# Fitting a helical minibinder to an archaeal flavodoxin-like protein

A surface that mixes hydrophobic and polar side chains poses an awkward problem: a binder must cover the greasy parts without leaving the polar ones stranded, away from both water and a partner. This site was such a mixture of aliphatic, aromatic, amide and acidic groups, on a flavodoxin-like domain-containing protein from a Candidatus Aenigmatarchaeota archaeon. All structures here were modelled, and every binding effect is a prediction drawn from them, not a measurement.

Target sequence: MKIIMAFSSGDNSAEAIIDLLLSRSKKKFYNVKLSDVSKVKSFDIFELASLKVPDVVTEKLENRVSEMIRKGKKHLIISGQLSIITKYGYVPLINIEGCKNLNPWMIIFFDIIGSDSRGDQQSMDRQYALLLSTITESFLKTIKVDIKNINKSIKELSNIIKEMV

Starting binder sequence: MRRTFRRFARQLRRLYDQIEEAAGGRRSRRIRQRLEIIESLLDFIRRVLARPNPGVERFAIEIIRETIKALRRFLRRLRRGGVRDDDDN

Predicted starting complex, target first:
């Protein structure tokens, strides 16, 4: 069983891109969305101030993945924004230990053309994705995404997924 | 803060040279990826030093510190002959 992690910066575009990919695929891949994991428990202002968000989200993600593996799901694509910006600074949604435990085969970073994501956030997200890839010894792919020509990006993703199976 | 980032830059430049030496001319995907990471981090440090952003700097320090640890671990593996070239496929 192989896991792909697919990240976007500043928004949940990665989740939508993976949904589109899977809507065109007959293979049984599962999109595990970070927005769904984080919505299970609302973060309050004290959690944001303490910077415990990465640990809480990571624990919920690991539990969700474990549950899906127990149910016999073979191929998971974890998708979502890599971080949020708060008044307390840059806060990633996945901590290092959890990423190591999930042991992804590949990390994909979507570089969305014309995105309004904050330059500092995108720069940090890029460096963090590089760190996670290095620590997990996963492959790292940066995919440029032009929303006006999304089919090119979906074809590239489809080829990557064929290698997974 | 600036002193910390300058120290990281020196450590990263040293690691770049050490990885190149240990690789002995090899440019497998894992080796290329680590060298590119170092270059990316050096550029990132340059940008941070030019335009300080306190909201980003604390986590940036942690990312760089952890990346240096991971690079040192990779260098040890590379020196022991534990990095295979077949990951280029």
């Amino acid at each position: 069983m192989k896991i792909i992690m697919a990240f976007s910066s500043g928004d949940n575009s990665a989740e939508a891109i993976i949904d589109l990919l899977l809507s065109r695929s007959k293979k049984k891949f599962y999109n595990v969305k970070l927005s769904d994991v984080s919505k299970v428990k609302s973060f309050d202002i004290f959690e944001l101030a303490s910077l415990k968000v990465p640990d809480v989200v990571t624990e919920k993600l690991e539990n969700r993945v474990s549950e899906m593996i127990r149910k016999g799901k073979k191929h998971l694509i974890i998708s979502g924004q890599l971080s949020i910006i708060t008044k307390y600074g840059y806060v990633p949604l996945i901590n290092i230990e959890g990423c190591k435990n999930l042991n992804p085969w590949m990390i994909i970073f979507f570089d969305i053309i014309g995105s309004d994501s904050r330059g500092d956030q995108q720069s940090m997200d890029r460096q963090y994705a590089l760190l996670l890839s290095t620590i997990t010894e996963s492959f790292l792919k940066t995919i440029k995404v032009d929303i006006k020509n999304i089919n090119k990006s979906i074809k590239e993703l489809s080829n990557i997924i064929k290698e997974m199976v | 803060m600036r002193r910390t980032f300058r120290r990281f830059a020196r450590q990263l430049r040293r690691l770049y040279d050490q990885i190149e030496e240990a690789a002995g001319g090899r440019r497998s995907r894992r080796i290329r990826q680590r060298l590119e990471i170092i270059e990316s981090l050096l550029d990132f440090i340059r940008r941070v030093l030019a335009r300080p952003n306190p909201g980003v700097e604390r986590f940036a320090i942690e990312i760089i510190r952890e990346t240096i640890k991971a690079l040192r671990r990779f260098l040890r593996r590379l020196r022991r002959g534990g990095v295979r070239d077949d990951d280029d496929n």

The binder was an arginine-rich, 89-residue chain that the model could not place on the target with confidence. Each candidate was built on the best design so far, the working design, and compared with it.

## The binder's second and third helices

Engineered into the working design, Phe59→Ile + Ile63→Tyr loosened predicted binding. The pair removed an aromatic ring from helix 3 and added another one turn along. Neither version had a reliable placement, so no particular contact could be blamed.

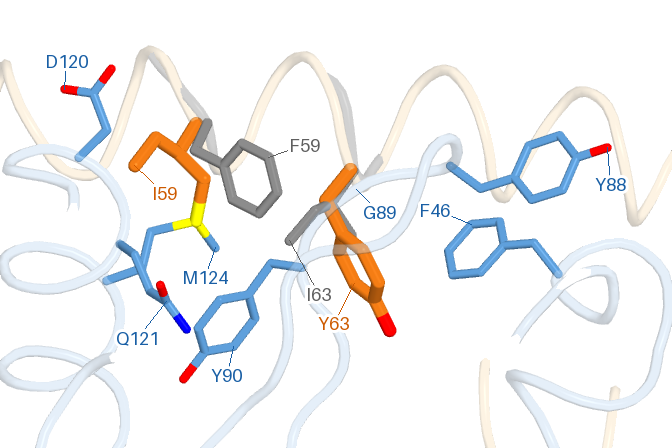
Phe59→Ile + Ile63→Tyr near target Tyr88, Tyr90 and Met124, with the old binder laid onto the new pose; old side chains are gray, new ones orange and target residues blue. Only one of the repeated predictions is pictured each time, with dashes for its possible hydrogen bonds; the text goes by what most predictions agree on, which may be fewer bonds.

The modelled interface after Phe59→Leu + Ala70→Val was plausibly less stable. Helix 3 stayed hydrophobic at both positions, giving up a ring at one and gaining bulk at the other. The docking remained uncertain, and the two effects could not be separated.

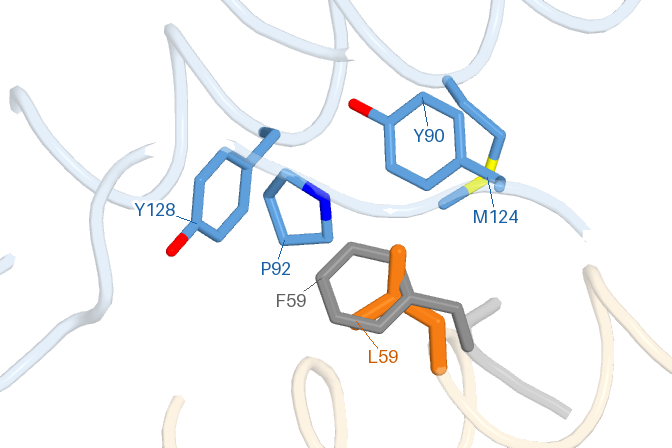
Phe59→Leu with target Tyr90, Pro92, Met124 and Tyr128.

For Arg30→Asn + Ile63→Glu, the model expected binding to fall. Helix 2 lost a positive charge, and helix 3 exchanged a hydrocarbon for a carboxylate, which is costly to bury. Either might have mattered, but there was no trustworthy complex to consult.

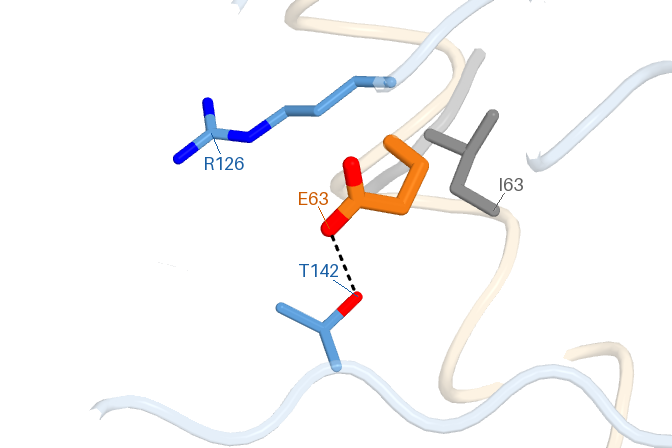
Ile63→Glu with target Arg126 and Thr142, the old binder laid onto the new pose.

Predicted affinity with Arg30→Lys declined from that of the working design. Lysine kept the charge on helix 2 but offered fewer hydrogen-bond donors. With the binder's position unresolved, the cause stayed obscure.

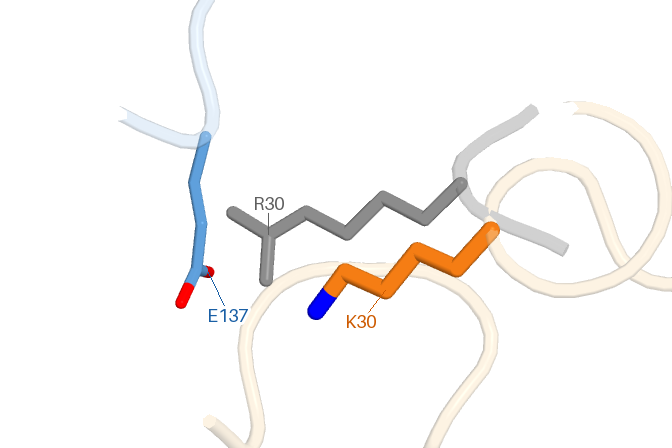
Arg30→Lys with target Glu137.

Arg34→Ala, introduced one turn further along helix 2, weakened computed binding. Alanine suits a helix well, but has neither arginine's reach nor its charge. Again, no dependable contacts were available to explain the result.

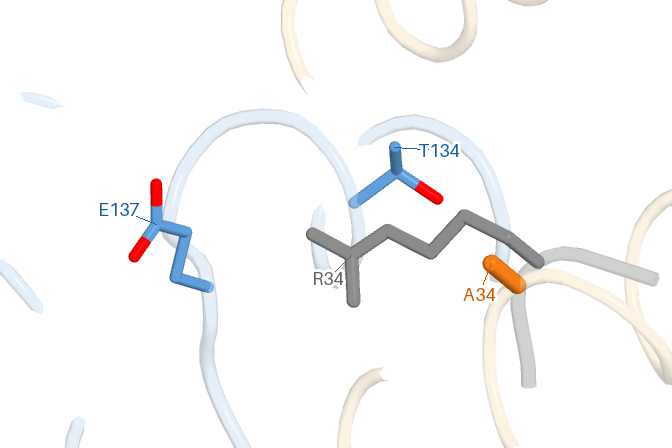
Arg34→Ala with target Thr134 and Glu137.

With Ile37→Phe, the predicted interface was plausibly less stable. A ring on helix 2 would need more room than the branched chain it replaced, although the placement was too doubtful to demonstrate crowding.

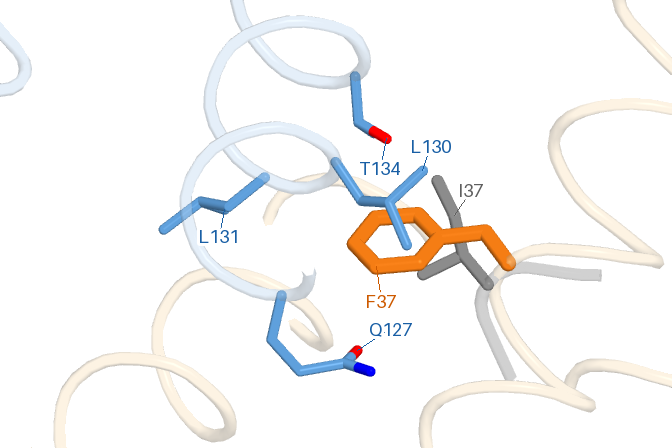
Ile37→Phe among target Gln127, Leu130, Leu131 and Thr134.

The model expected Val56→Leu + Ile63→Phe to lower binding. Both changes enlarged hydrophobic side chains on helix 3, yet the binder still found no definite position on the target.

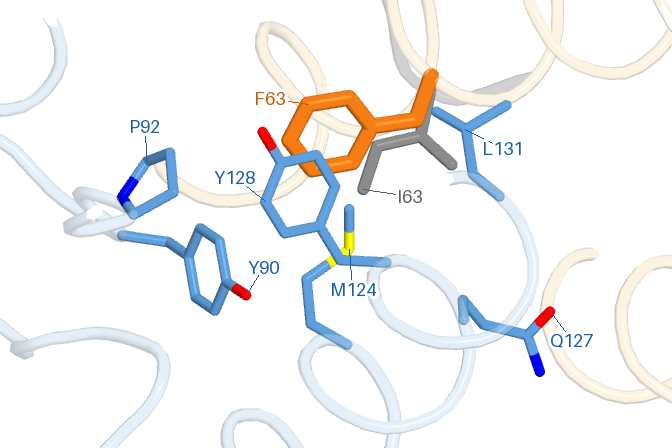
Ile63→Phe with target Tyr90, Pro92, Met124, Gln127, Tyr128 and Leu131.

For Phe44→Ala, the affinity prediction was a decline. Cutting this helix 2 ring back to a methyl group removed potential packing surface, though neither model reliably showed what it packed against.

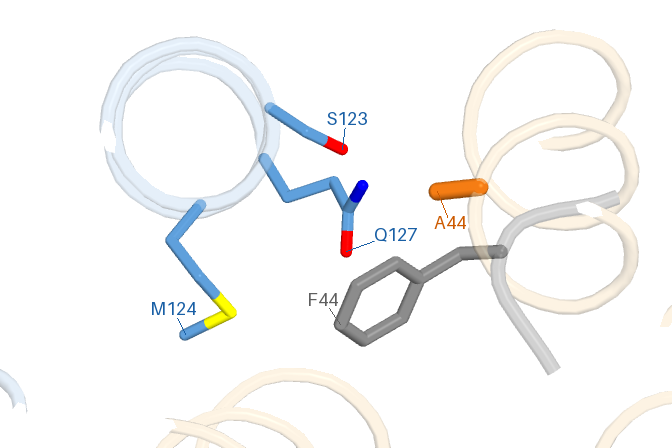
Phe44→Ala with target Ser123, Met124 and Gln127.

Built into the working design, Arg58→Glu loosened modelled binding. It reversed a charge early in helix 3, but the docking was too uncertain to tie the result to any target residue. The starting sequence remained the working design.

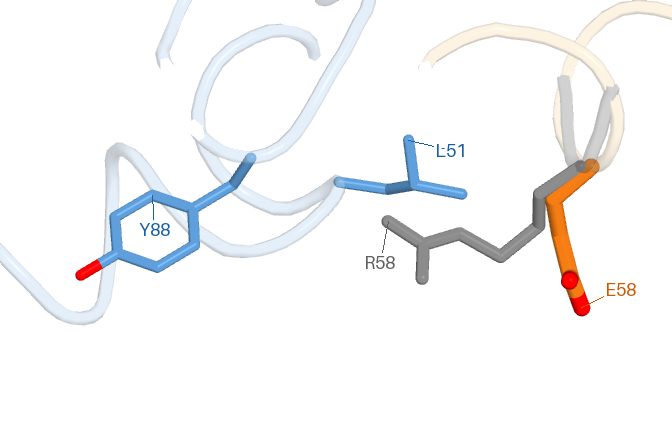
Arg58→Glu with target Leu51 and Tyr88.

The computed interface after Gln33→Lys + Ala70→Val was plausibly more stable, and the binder now had a confident placement. Its Lys33, on helix 2, packed against target Ser133 and Thr134 and hydrogen-bonded to Ser133 and the backbone of Ser138. Its Val70, on helix 3, rested against target Ile135.

The chemistry made sense: a long, flexible donor reached polar groups where the target helix ran into a loop, while a small hydrophobe met another. Neither change was tested alone, however, and Val70 had already appeared in a losing pair, so the credit belonged to the combination. It became the working design.

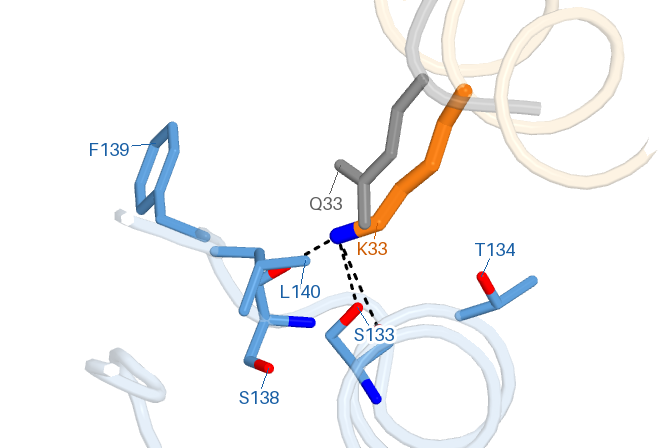
Gln33→Lys with target Ser133, Thr134, Ser138, Phe139 and Leu140.

## Around target Tyr90, Asp120 and Met124

For Arg29→Met + Phe59→Gly, the model expected binding to fall, and the confident placement was lost. Binder Arg29, on helix 2, had only grazed target Glu137, Ser138 and Phe139, whereas Phe59 had nestled among target Tyr90, Pro92, Met124 and Tyr128. Glycine would leave that hydrophobic patch uncovered and could destabilize helix 3. Losing the ring was therefore the likelier cause, consistent with the earlier isoleucine and leucine candidates, though none isolated it.

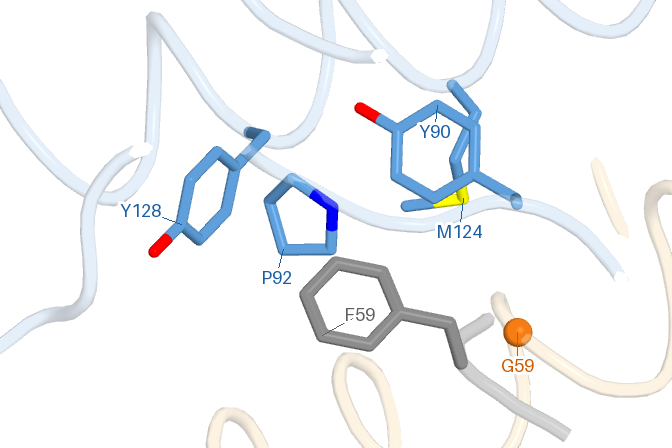
Phe59→Gly with target Tyr90, Pro92, Met124 and Tyr128.

Predicted affinity with Val56→Met was a large improvement over the working design. From the start of binder helix 3, valine had packed only against target Asp120. Methionine kept that contact and extended to Ile85, Tyr90 and Met124. Binder Asn53 lost its packing against Asp120, and binder Arg58 its hydrogen bond to the target's Tyr88 backbone, but the new packing apparently outweighed both.

Methionine's long, unbranched chain probably let it span the gap between the target's strands and helix. Leucine here had been part of a losing pair, so hydrophobic bulk alone was no guarantee. Met56 was carried forward.

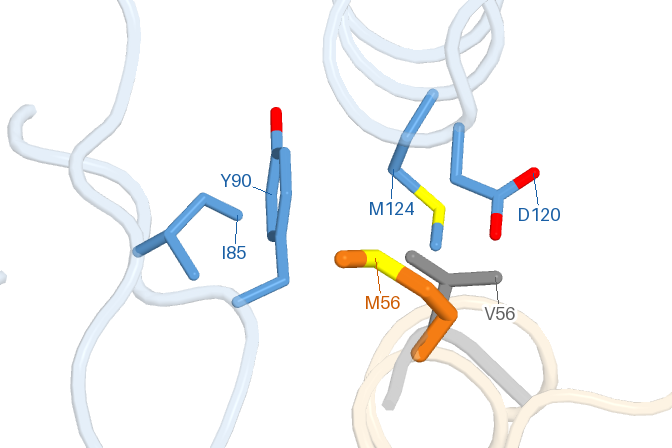
Val56→Met among target Ile85, Tyr90, Asp120 and Met124.

Engineered into this working design, Asn53→Gln sharply loosened predicted binding. Asparagine, in the loop joining binder helices 2 and 3, had hydrogen-bonded to target Asp120; glutamine merely packed against it. The amide was the same, so the extra methylene presumably carried it out of bonding geometry. Asn53 stayed.

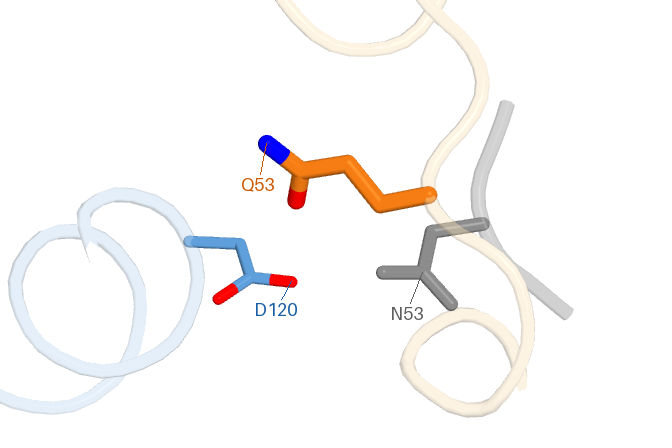
Asn53→Gln with target Asp120.

## From target Gln127 to Glu137

The modelled interface after Ile37→Val + Leu41→Thr was plausibly more stable. On binder helix 2, Ile37 had packed against target Leu130 and Leu131, while the smaller valine met Leu130 and Thr134. Leu41 had only brushed target Gln127, whereas threonine's hydroxyl could partner that amide, and a hydrogen bond formed.

The effects spread to helix 3, where binder Glu66 gained packing on target Leu131 and binder Arg77 a salt bridge to target Glu137. Meanwhile Lys33 gave up its packing and its bond to the Ser138 backbone, keeping the bond to Ser133. Smaller side chains may have let the helices settle differently, an idea compatible with phenylalanine's poorer showing at position 37. The pair was carried forward, with its individual contributions unresolved.

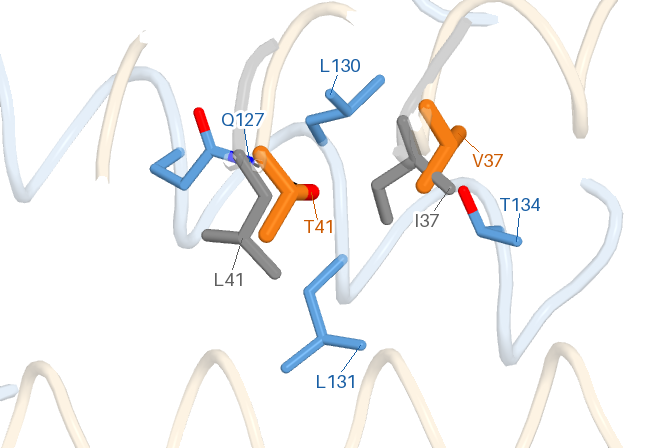
Ile37→Val + Leu41→Thr with target Gln127, Leu130, Leu131 and Thr134.

For Arg30→Lys in this new setting, the model expected binding to hold. Lysine preserved arginine's salt bridge to target Glu137, although the bridge from binder Arg34 disappeared. The remaining positive charges nearby may have sufficed. Since the same change had been unfavorable in the starting design, its effect seemed to depend on context. Arg30 was retained.

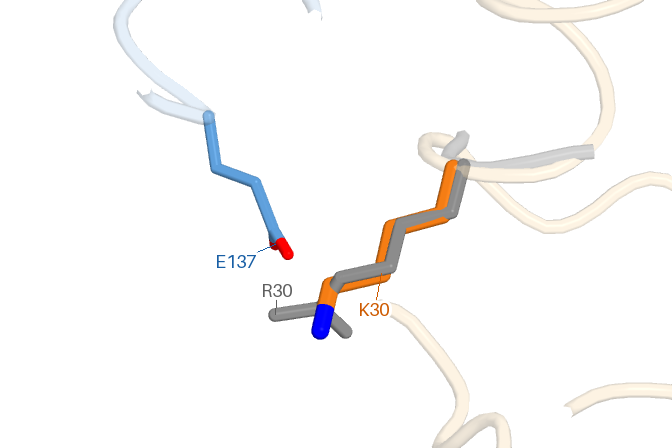
Arg30→Lys with target Glu137.

## The assembled interface

The best design overall carried Gln33→Lys + Ile37→Val + Leu41→Thr + Val56→Met + Ala70→Val. It had a confident interface and was predicted to bind far better than the start.

Final binder sequence: MRRTFRRFARQLRRLYDQIEEAAGGRRSRRIRKRLEVIESTLDFIRRVLARPNPGMERFAIEIIRETIKVLRRFLRRLRRGGVRDDDDN

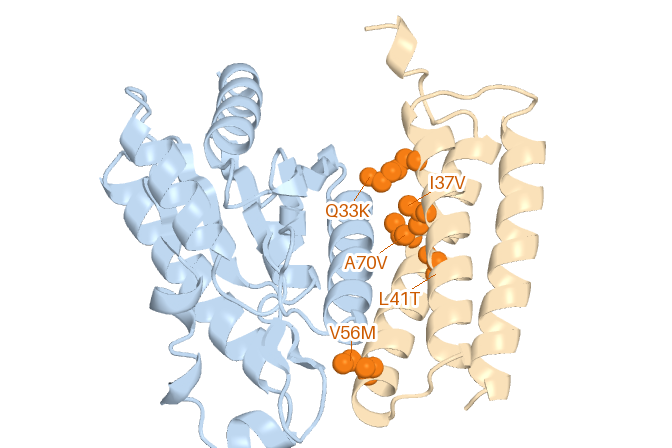
The whole final complex, with the target pale blue, the binder pale orange and side chains that differ from the start as orange spheres.

The predictions favored a hydrophobic center built around target Met124 and the neighboring tyrosines. On the binder, this meant a long, flexible methionine at 56 and an aromatic ring at 59, flanked by Phe44, Ala60 and Ile63. Compact valines at 37 and 70 covered the stretch from target Leu130 to Ile135, though each was introduced only in a pair.

Around that center, the models favored well-placed polar partners: binder Asn53 and Arg51 for target Asp120, Ser40 and Thr41 for Gln127, Lys33 for Ser133, and positive charges at 30, 34 and 77 for Glu137. The clearest thing to avoid was lengthening Asn53 to glutamine. More tentatively, the predictions discouraged removing the rings at 44 and 59, adding a ring at 37, or replacing Ile63 with an aromatic or acidic residue.